Side-chain preferences of a minibinder against a bacterial dinitrogenase iron-molybdenum cofactor biosynthesis domain-containing protein

The surface covered by the binder spanned two helices and the neighbouring loops of the target, a bacterial dinitrogenase iron-molybdenum cofactor biosynthesis domain-containing protein. It combined aliphatic side chains with glutamines, several charged residues and a tryptophan near the end of the chain.

Target sequence: MKIAVTATGTTPESPLDARFGRAAYFLVFDPDTKTWETVENTQNLNAAQGAGIQSAQNVIRSGARFVITGGHCGPKAFEVLRVAGVNVYSSDAPSVAEALRLFQAGELEWVESADVEGHWA

The starting design was a helical minibinder of 85 residues: SSKLEALDVVVSFANNEEKYEKIRKIIEEMKKEKKIDKKKLVKFFRSYYPSLSDEVAEYVIIFFLIELADSPKQANEMIKQLLAQ

In silico complex, binder last:
């Protein structure tokens, strides 16, 4: 099952993007082929509305069943991902590659619920 | 999948200001009345996509209720009401 990671750049050495809904890129790892795909998400950096749902769509369309974010996943985006069967993980790892390593080692925390107060957007 | 097909519809509406405003006004009225009307919402989306299956239409509505809710509690209440129909 593919793993999407929020990224500020296009390589596995890139830092994670701290924002799911406005991440610059998703780097999608296929564990079967051990290859990365870059999913551009830059159109959502400045979206007036729907950035979270469009970012969630980009993840879901990539075939990912897991997403690792460097920070908050907004509660609307989180609920869309949850309804679509995509599990969310959080990481403070310094790079996408390290976040993936921690995830595959079972060392990342599963995000069971969104932050529901004060951040509904 | 039905969920991905539904997301395509939702994003199409989000990228079209006139369509987005139409669905926003319909759902805001339902929020004010605290009464989600599944049949009316399905009819609305089928006016743009006549071949939408019941399953895809239901997911389209779920995703719009999430997008337009004022809180996660309200979203959950509206979805629960929808699914009871």
């Amino acid at each position: 099952m593919k793993i999407a990671v929020t990224a500020t750049g296009t390589t596995p050495e890139s830092p994670l993007d701290a924002r799911f809904g406005r991440a610059a890129y998703f780097l999608v790892f296929d564990p079967d082929t051990k290859t990365w795909e870059t999913v551009e998400n830059t159109q959502n950096l400045n979206a007036a509305q729907g950035a979270g749902i469009q970012s969630a769509q980009n993840v879901i369309r990539s075939g990912a069943r897991f997403v690792i974010t460097g920070g908050h996943c907004g509660p609307k985006a989180f609920e869309v991902l949850r309804v679509a069967g995509v599990n969310v993980y959080s990481s403070d790892a310094p790079s996408v590659a390290e976040a993936l390593r921690l995830f595959q080692a079972g060392e990342l925390e599963w995000v069971e619920s969104a932050d529901v107060e004060g951040h509904w957007a | 999948s039905s969920k991905l097909e539904a997301l395509d519809v939702v994003v199409s509406f989000a990228n079209n200001e006139e369509k987005y405003e139409k669905i926003r006004k319909i759902i805001e009225e339902m929020k004010k009345e605290k009464k989600i009307d599944k049949k009316k919402l399905v009819k609305f989306f089928r006016s743009y996509y006549p071949s939408l299956s019941d399953e895809v239409a239901e997911y389209v509505i779920i995703f719009f209720l999430i997008e337009l809710a004022d809180s996660p509690k309200q979203a959950n209440e509206m979805i629960k009401q929808l699914l009871a129909q």

Binder helix 1 lay against target residues from Gln49 to Arg61 and also reached Val83 and Ala84. Helix 4 covered the target's Lys76, Glu79, Val80 and Val83, while the following loop and helix 5 met its Trp120. All structures and effects on binding described here were predicted by computation, not measured. Each step made one mutation in the reference, meaning the best design up to that point, and was judged against it.

Step 1, F63N, was predicted to be very harmful. In the starting design, Phe63 of binder helix 4 rested against the target's Val80 and Val83, and with asparagine there the binder could no longer be placed reliably. A short polar amide was probably a poor substitute for a large nonpolar ring over two valines.

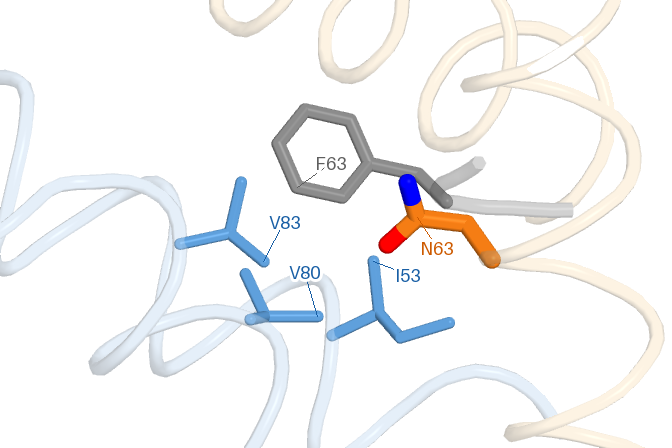
F63N beside target Ile53, Val80 and Val83, with the old side chain in gray, the new one in orange and target residues in blue. In every panel, a dashed line is a polar contact in that particular model; the description keeps to bonds found in a majority of the models.

In step 2, Y20H was expected to hurt badly. Tyr20, on binder helix 2, had lain against target Gln49, whereas the histidine variant had no dependable binding geometry. The smaller, more polar ring may have covered the glutamine less well.

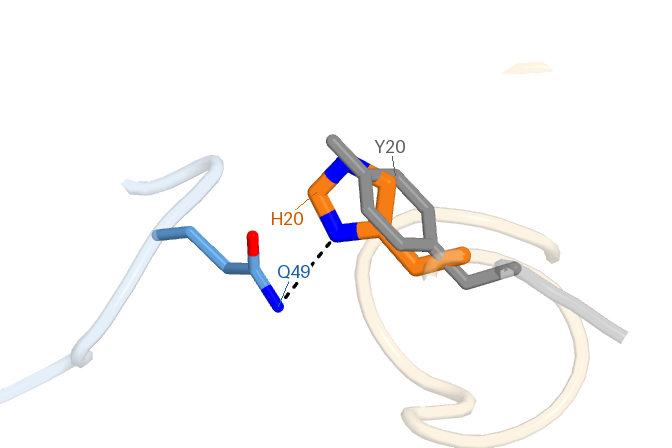
Y20H shown with target Gln49.

Step 3 introduced D8L, which was predicted to be strongly harmful. Asp8 on binder helix 1 had formed a hydrogen bond with target Gln57 and a salt bridge with target Arg61. Leucine is similar in shape, but its side chain can supply neither interaction, a likely reason why the modelled complex became uncertain.

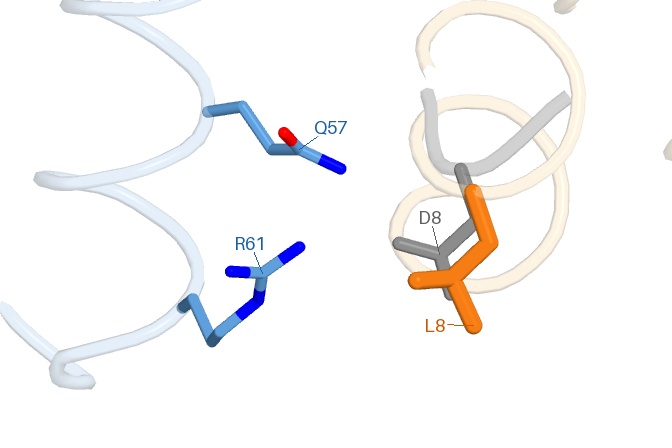
D8L with target Gln57 and Arg61, the variant overlaid on the reference pose.

E67D, in step 4, was also expected to hurt greatly. Glu67 on binder helix 4 had made a backbone hydrogen bond to target Lys76, and shortening the side chain by one carbon left the binder without a clear placement. Because aspartate keeps both the backbone and the negative charge, that contact did not explain the loss.

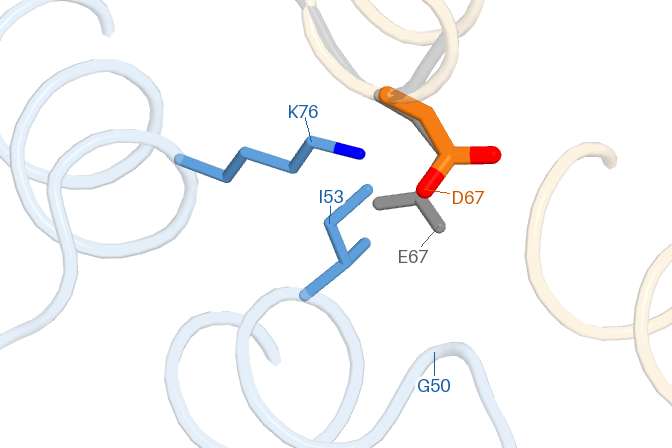
E67D near target Gly50, Ile53 and Lys76.

Step 5 tested F63V, and the mutation was predicted to be severely harmful. The packing of binder Phe63 against target Val80 and Val83 gave way to an unreliable complex. Since valine is nonpolar yet fared as asparagine had, the position appeared to need size or shape as well as hydrophobicity.

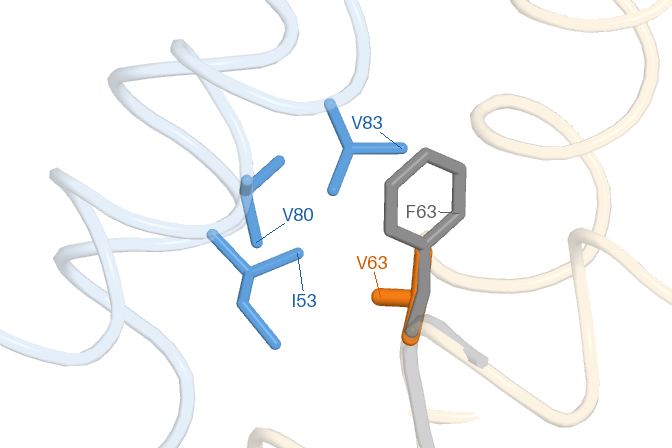
F63V with target Ile53, Val80 and Val83.

In step 6, A75L was predicted to be very helpful, and the variant became the reference. Ala75 on binder helix 5 already touched target Trp120, and leucine kept the same partner. The larger aliphatic side chain plausibly covered more of the broad indole ring than a methyl group could, improving an existing hydrophobic contact.

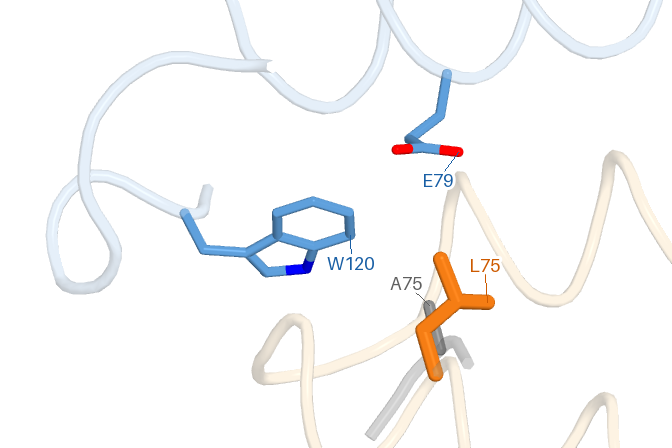
A75L beside target Glu79 and Trp120.

Step 7 added L4F to this new reference and was expected to hurt considerably. Leu4 on binder helix 1 lay against target Arg61 in the reference, while phenylalanine contacted target Ile60 instead. The rigid ring may have fitted poorly beside the arginine, although the exchange of partners alone did not account for so large a penalty.

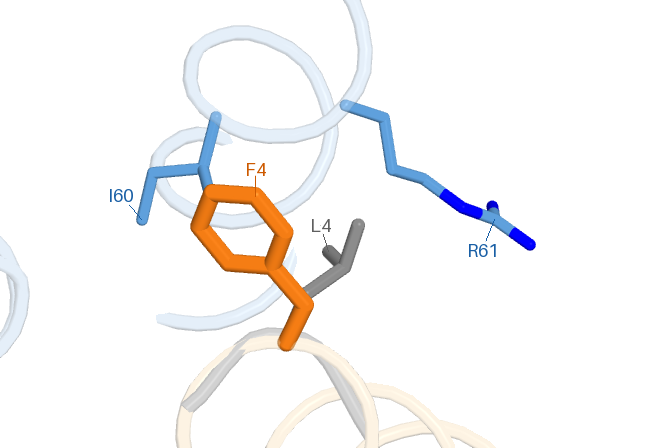
L4F with target Ile60 and Arg61.

P72M, the mutation in step 8, was expected to help and was carried forward alongside A75L. In the preceding reference, Pro72 on binder helix 5 had rested on target Trp120. Methionine retained that contact and also reached target Glu79. The gain could have come from the longer, flexible side chain or from relieving the backbone constraint of proline.

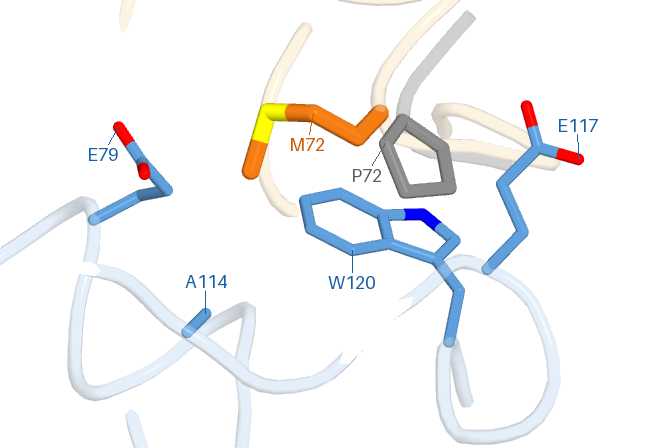
P72M among target Glu79, Ala114, Glu117 and Trp120.

Step 9 changed the same position with M72S, which was predicted to be harmless but no improvement, so methionine stayed. Serine still touched target Trp120 and lost target Glu79, which binder Leu75 now contacted. A long side chain at position 72 therefore seemed unnecessary. What methionine and serine shared was the absence of proline and a helix 5 that reached Glu79, and either might have mattered.

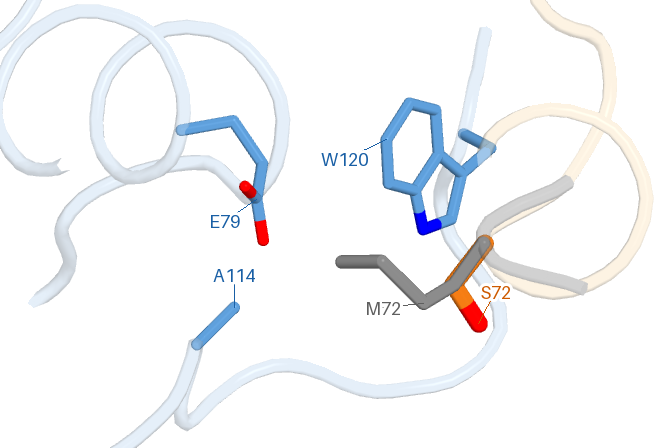
M72S with target Glu79, Ala114 and Trp120.

In step 10, F63H was predicted to be highly harmful. Histidine kept an aromatic ring where binder Phe63 had covered target Val80 and Val83, but no trustworthy arrangement of the two proteins emerged. Together with the asparagine and valine variants, this suggested that the side chain had to be both large and nonpolar.

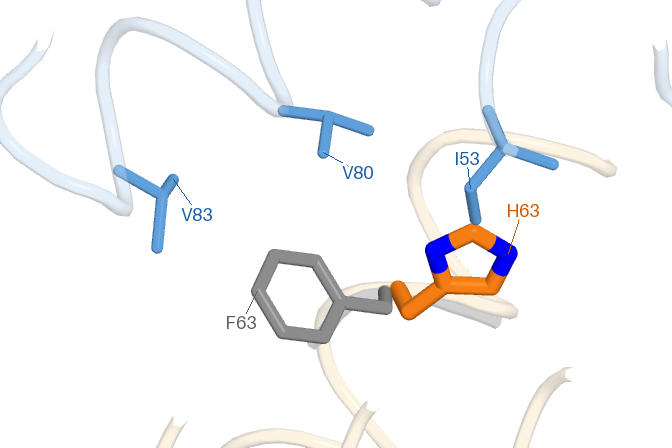
F63H overlaid on the reference pose, with target Ile53, Val80 and Val83.

Step 11, E67R, was expected to hurt substantially. The reference had a backbone hydrogen bond from binder Glu67 to target Lys76, and the variant could not be positioned with confidence. Repulsion between arginine and the lysine was conceivable, but aspartate had fared badly without reversing the charge. Both the length and the charge of glutamate may have mattered, in a way the contacts did not reveal.

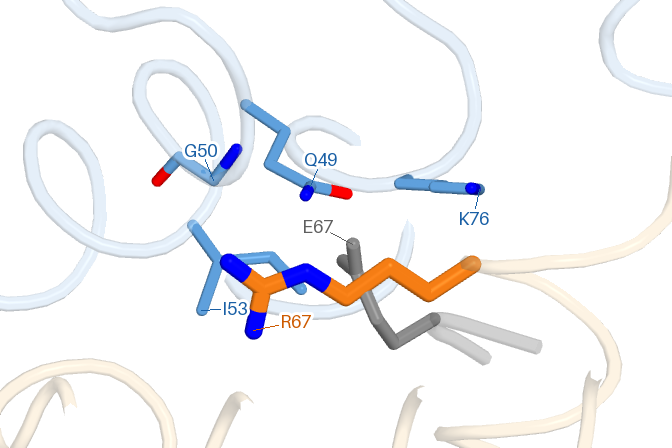
E67R near target Gln49, Gly50, Ile53 and Lys76.

I66Y followed in step 12 and was predicted to be very harmful. Ile66 on binder helix 4 had nestled against the target's Lys76, Glu79 and Val80, where it could meet the valine and the carbon portions of the charged side chains. With tyrosine the binding mode became uncertain, perhaps because the long, flat side chain did not fit that space.

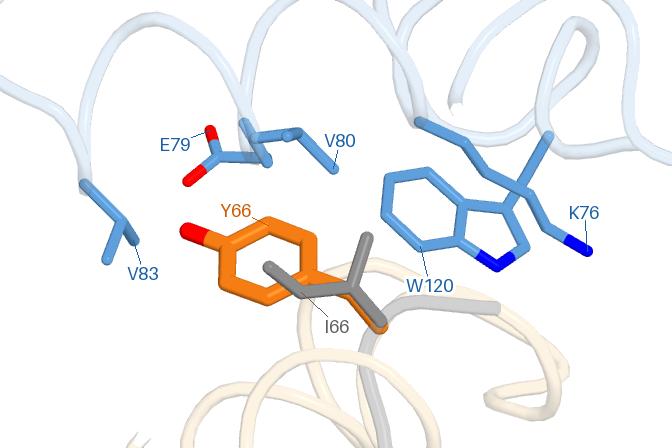
I66Y overlaid on the reference pose, with target Lys76, Glu79, Val80, Val83 and Trp120.

In step 13, S71K was predicted to be harmless, with no clear benefit, and was not retained. Ser71, in the binder loop before helix 5, only grazed target Trp120, and lysine did the same. The position probably lay far enough toward the rim to accept added length and charge.

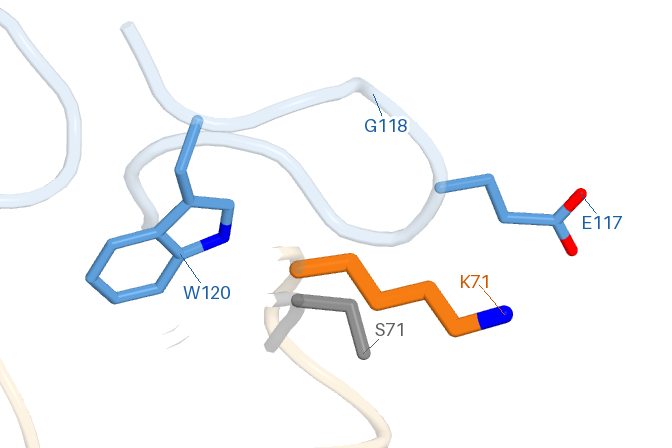
S71K beside target Glu117, Gly118 and Trp120.

Step 14 made L7R, a mutation expected to hurt severely. Leu7 on binder helix 1 had sat against target Ile53 and Gln57, and the arginine variant lacked a well-defined place on the target. Burying a charged group beside the isoleucine would presumably have cost it favorable interactions with water.

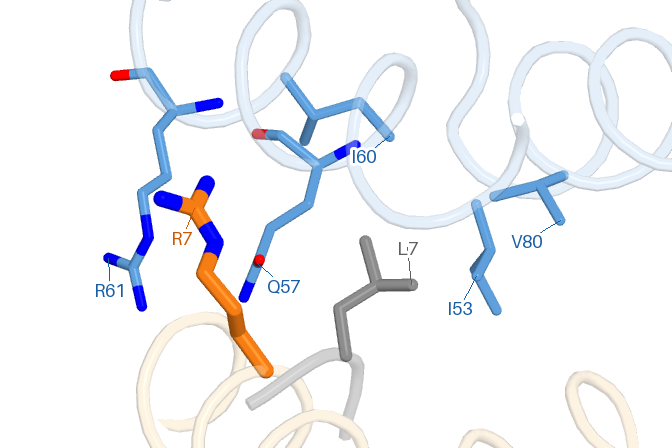
L7R overlaid on the reference pose, with target Ile53, Gln57, Ile60, Arg61 and Val80.

L7K, in step 15, was likewise predicted to be strongly harmful. Again the contacts of binder Leu7 with target Ile53 and Gln57 gave way to a doubtful complex. Lysine is slimmer than arginine but also long and positively charged, so the two results pointed to a preference for a compact nonpolar residue.

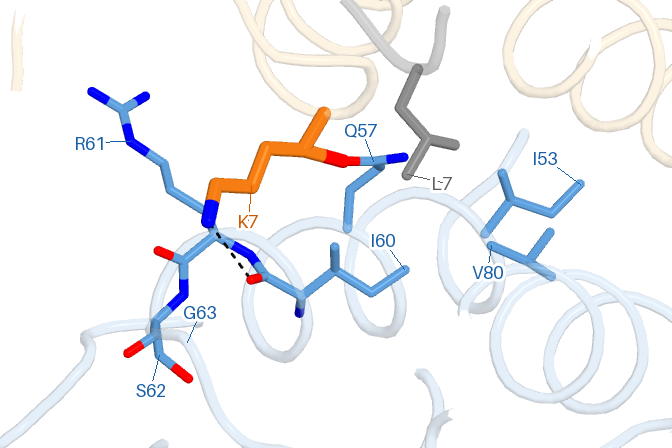
L7K among target residues including Ile53, Gln57, Ile60, Arg61 and Val80.

In step 16, I66E was expected to hurt a great deal. The packing of binder Ile66 against target Lys76, Glu79 and Val80 was not replaced by any credible interface. Although glutamate might have paired with the lysine, it would also have brought negative charge close to Glu79 and the nonpolar valine. As with tyrosine, the loss of a compact aliphatic fit was a reasonable explanation.

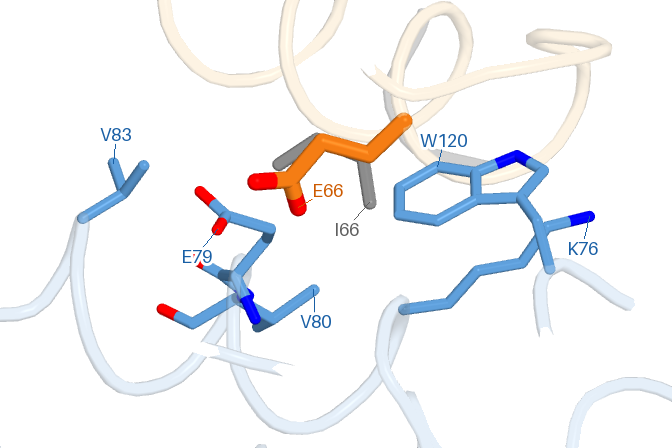
I66E overlaid on the reference pose, with target Lys76, Glu79, Val80, Val83 and Trp120.

Step 17, A14L, was predicted to be helpful and was kept. In the reference, Ala14 on binder helix 1 made only glancing contact with target Gln49. Leucine brushed the target's Gln49, Gly50 and Ile53, and elsewhere on the helix binder Leu7 gained a contact with target Val80. Because the new side chain touched the target so lightly, some of the benefit may have come from a small change in how the helix was seated.

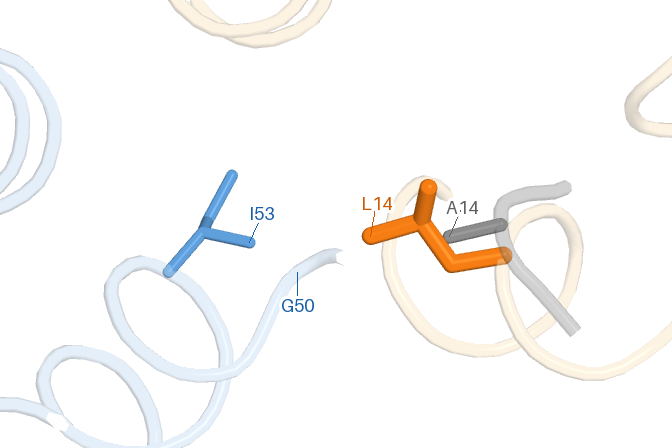
A14L beside target Gly50 and Ile53.

The best design overall was A14L/P72M/A75L. It was predicted to be far better than the starting design, and its interface was modelled with confidence.

Final sequence: SSKLEALDVVVSFLNNEEKYEKIRKIIEEMKKEKKIDKKKLVKFFRSYYPSLSDEVAEYVIIFFLIELADSMKQLNEMIKQLLAQ

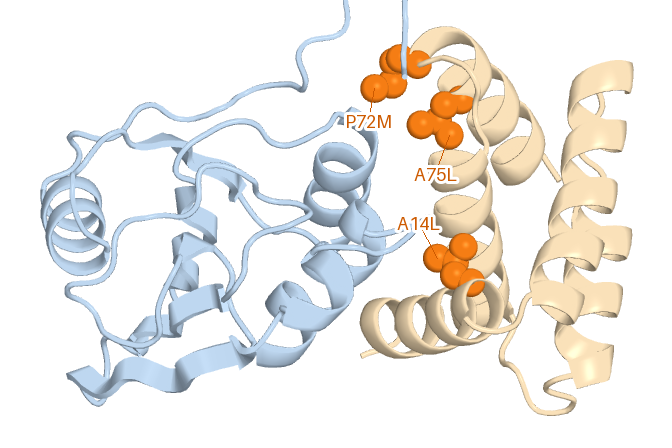
The whole final complex, with the target in pale blue, the binder in pale orange and the side chains of A14L/P72M/A75L as orange spheres.

Taken together, the predictions favored a closely fitted nonpolar center over the two target helices. It consisted of a large hydrophobic ring at binder position 63 against Val80 and Val83, a compact aliphatic residue at 66 against Lys76, Glu79 and Val80, and leucine at 7 against Ile53, Gln57, Ile60 and Val80. Around that center they favored binder Asp8 for its polar bonds to target Gln57 and Arg61, leucine over phenylalanine at 4, tyrosine over histidine at 20, and glutamate at 67. The binder's Lys3, Val11, Tyr59, Ile62 and Ala69 also contacted the target in the final model, but were not varied.

Toward the edges, the predictions favored leucine over alanine at binder position 75, against target Trp120, and at position 14, near target Gln49 and Ile53. Methionine or serine served at 72 in place of proline, and position 71 accepted either serine or lysine. The changes to avoid, on the same computed evidence, were positive charge at 7, an acidic or bulky aromatic residue at 66, a smaller or more polar residue at 63, loss of the carboxylate at 8, and shortening or charge reversal at 67.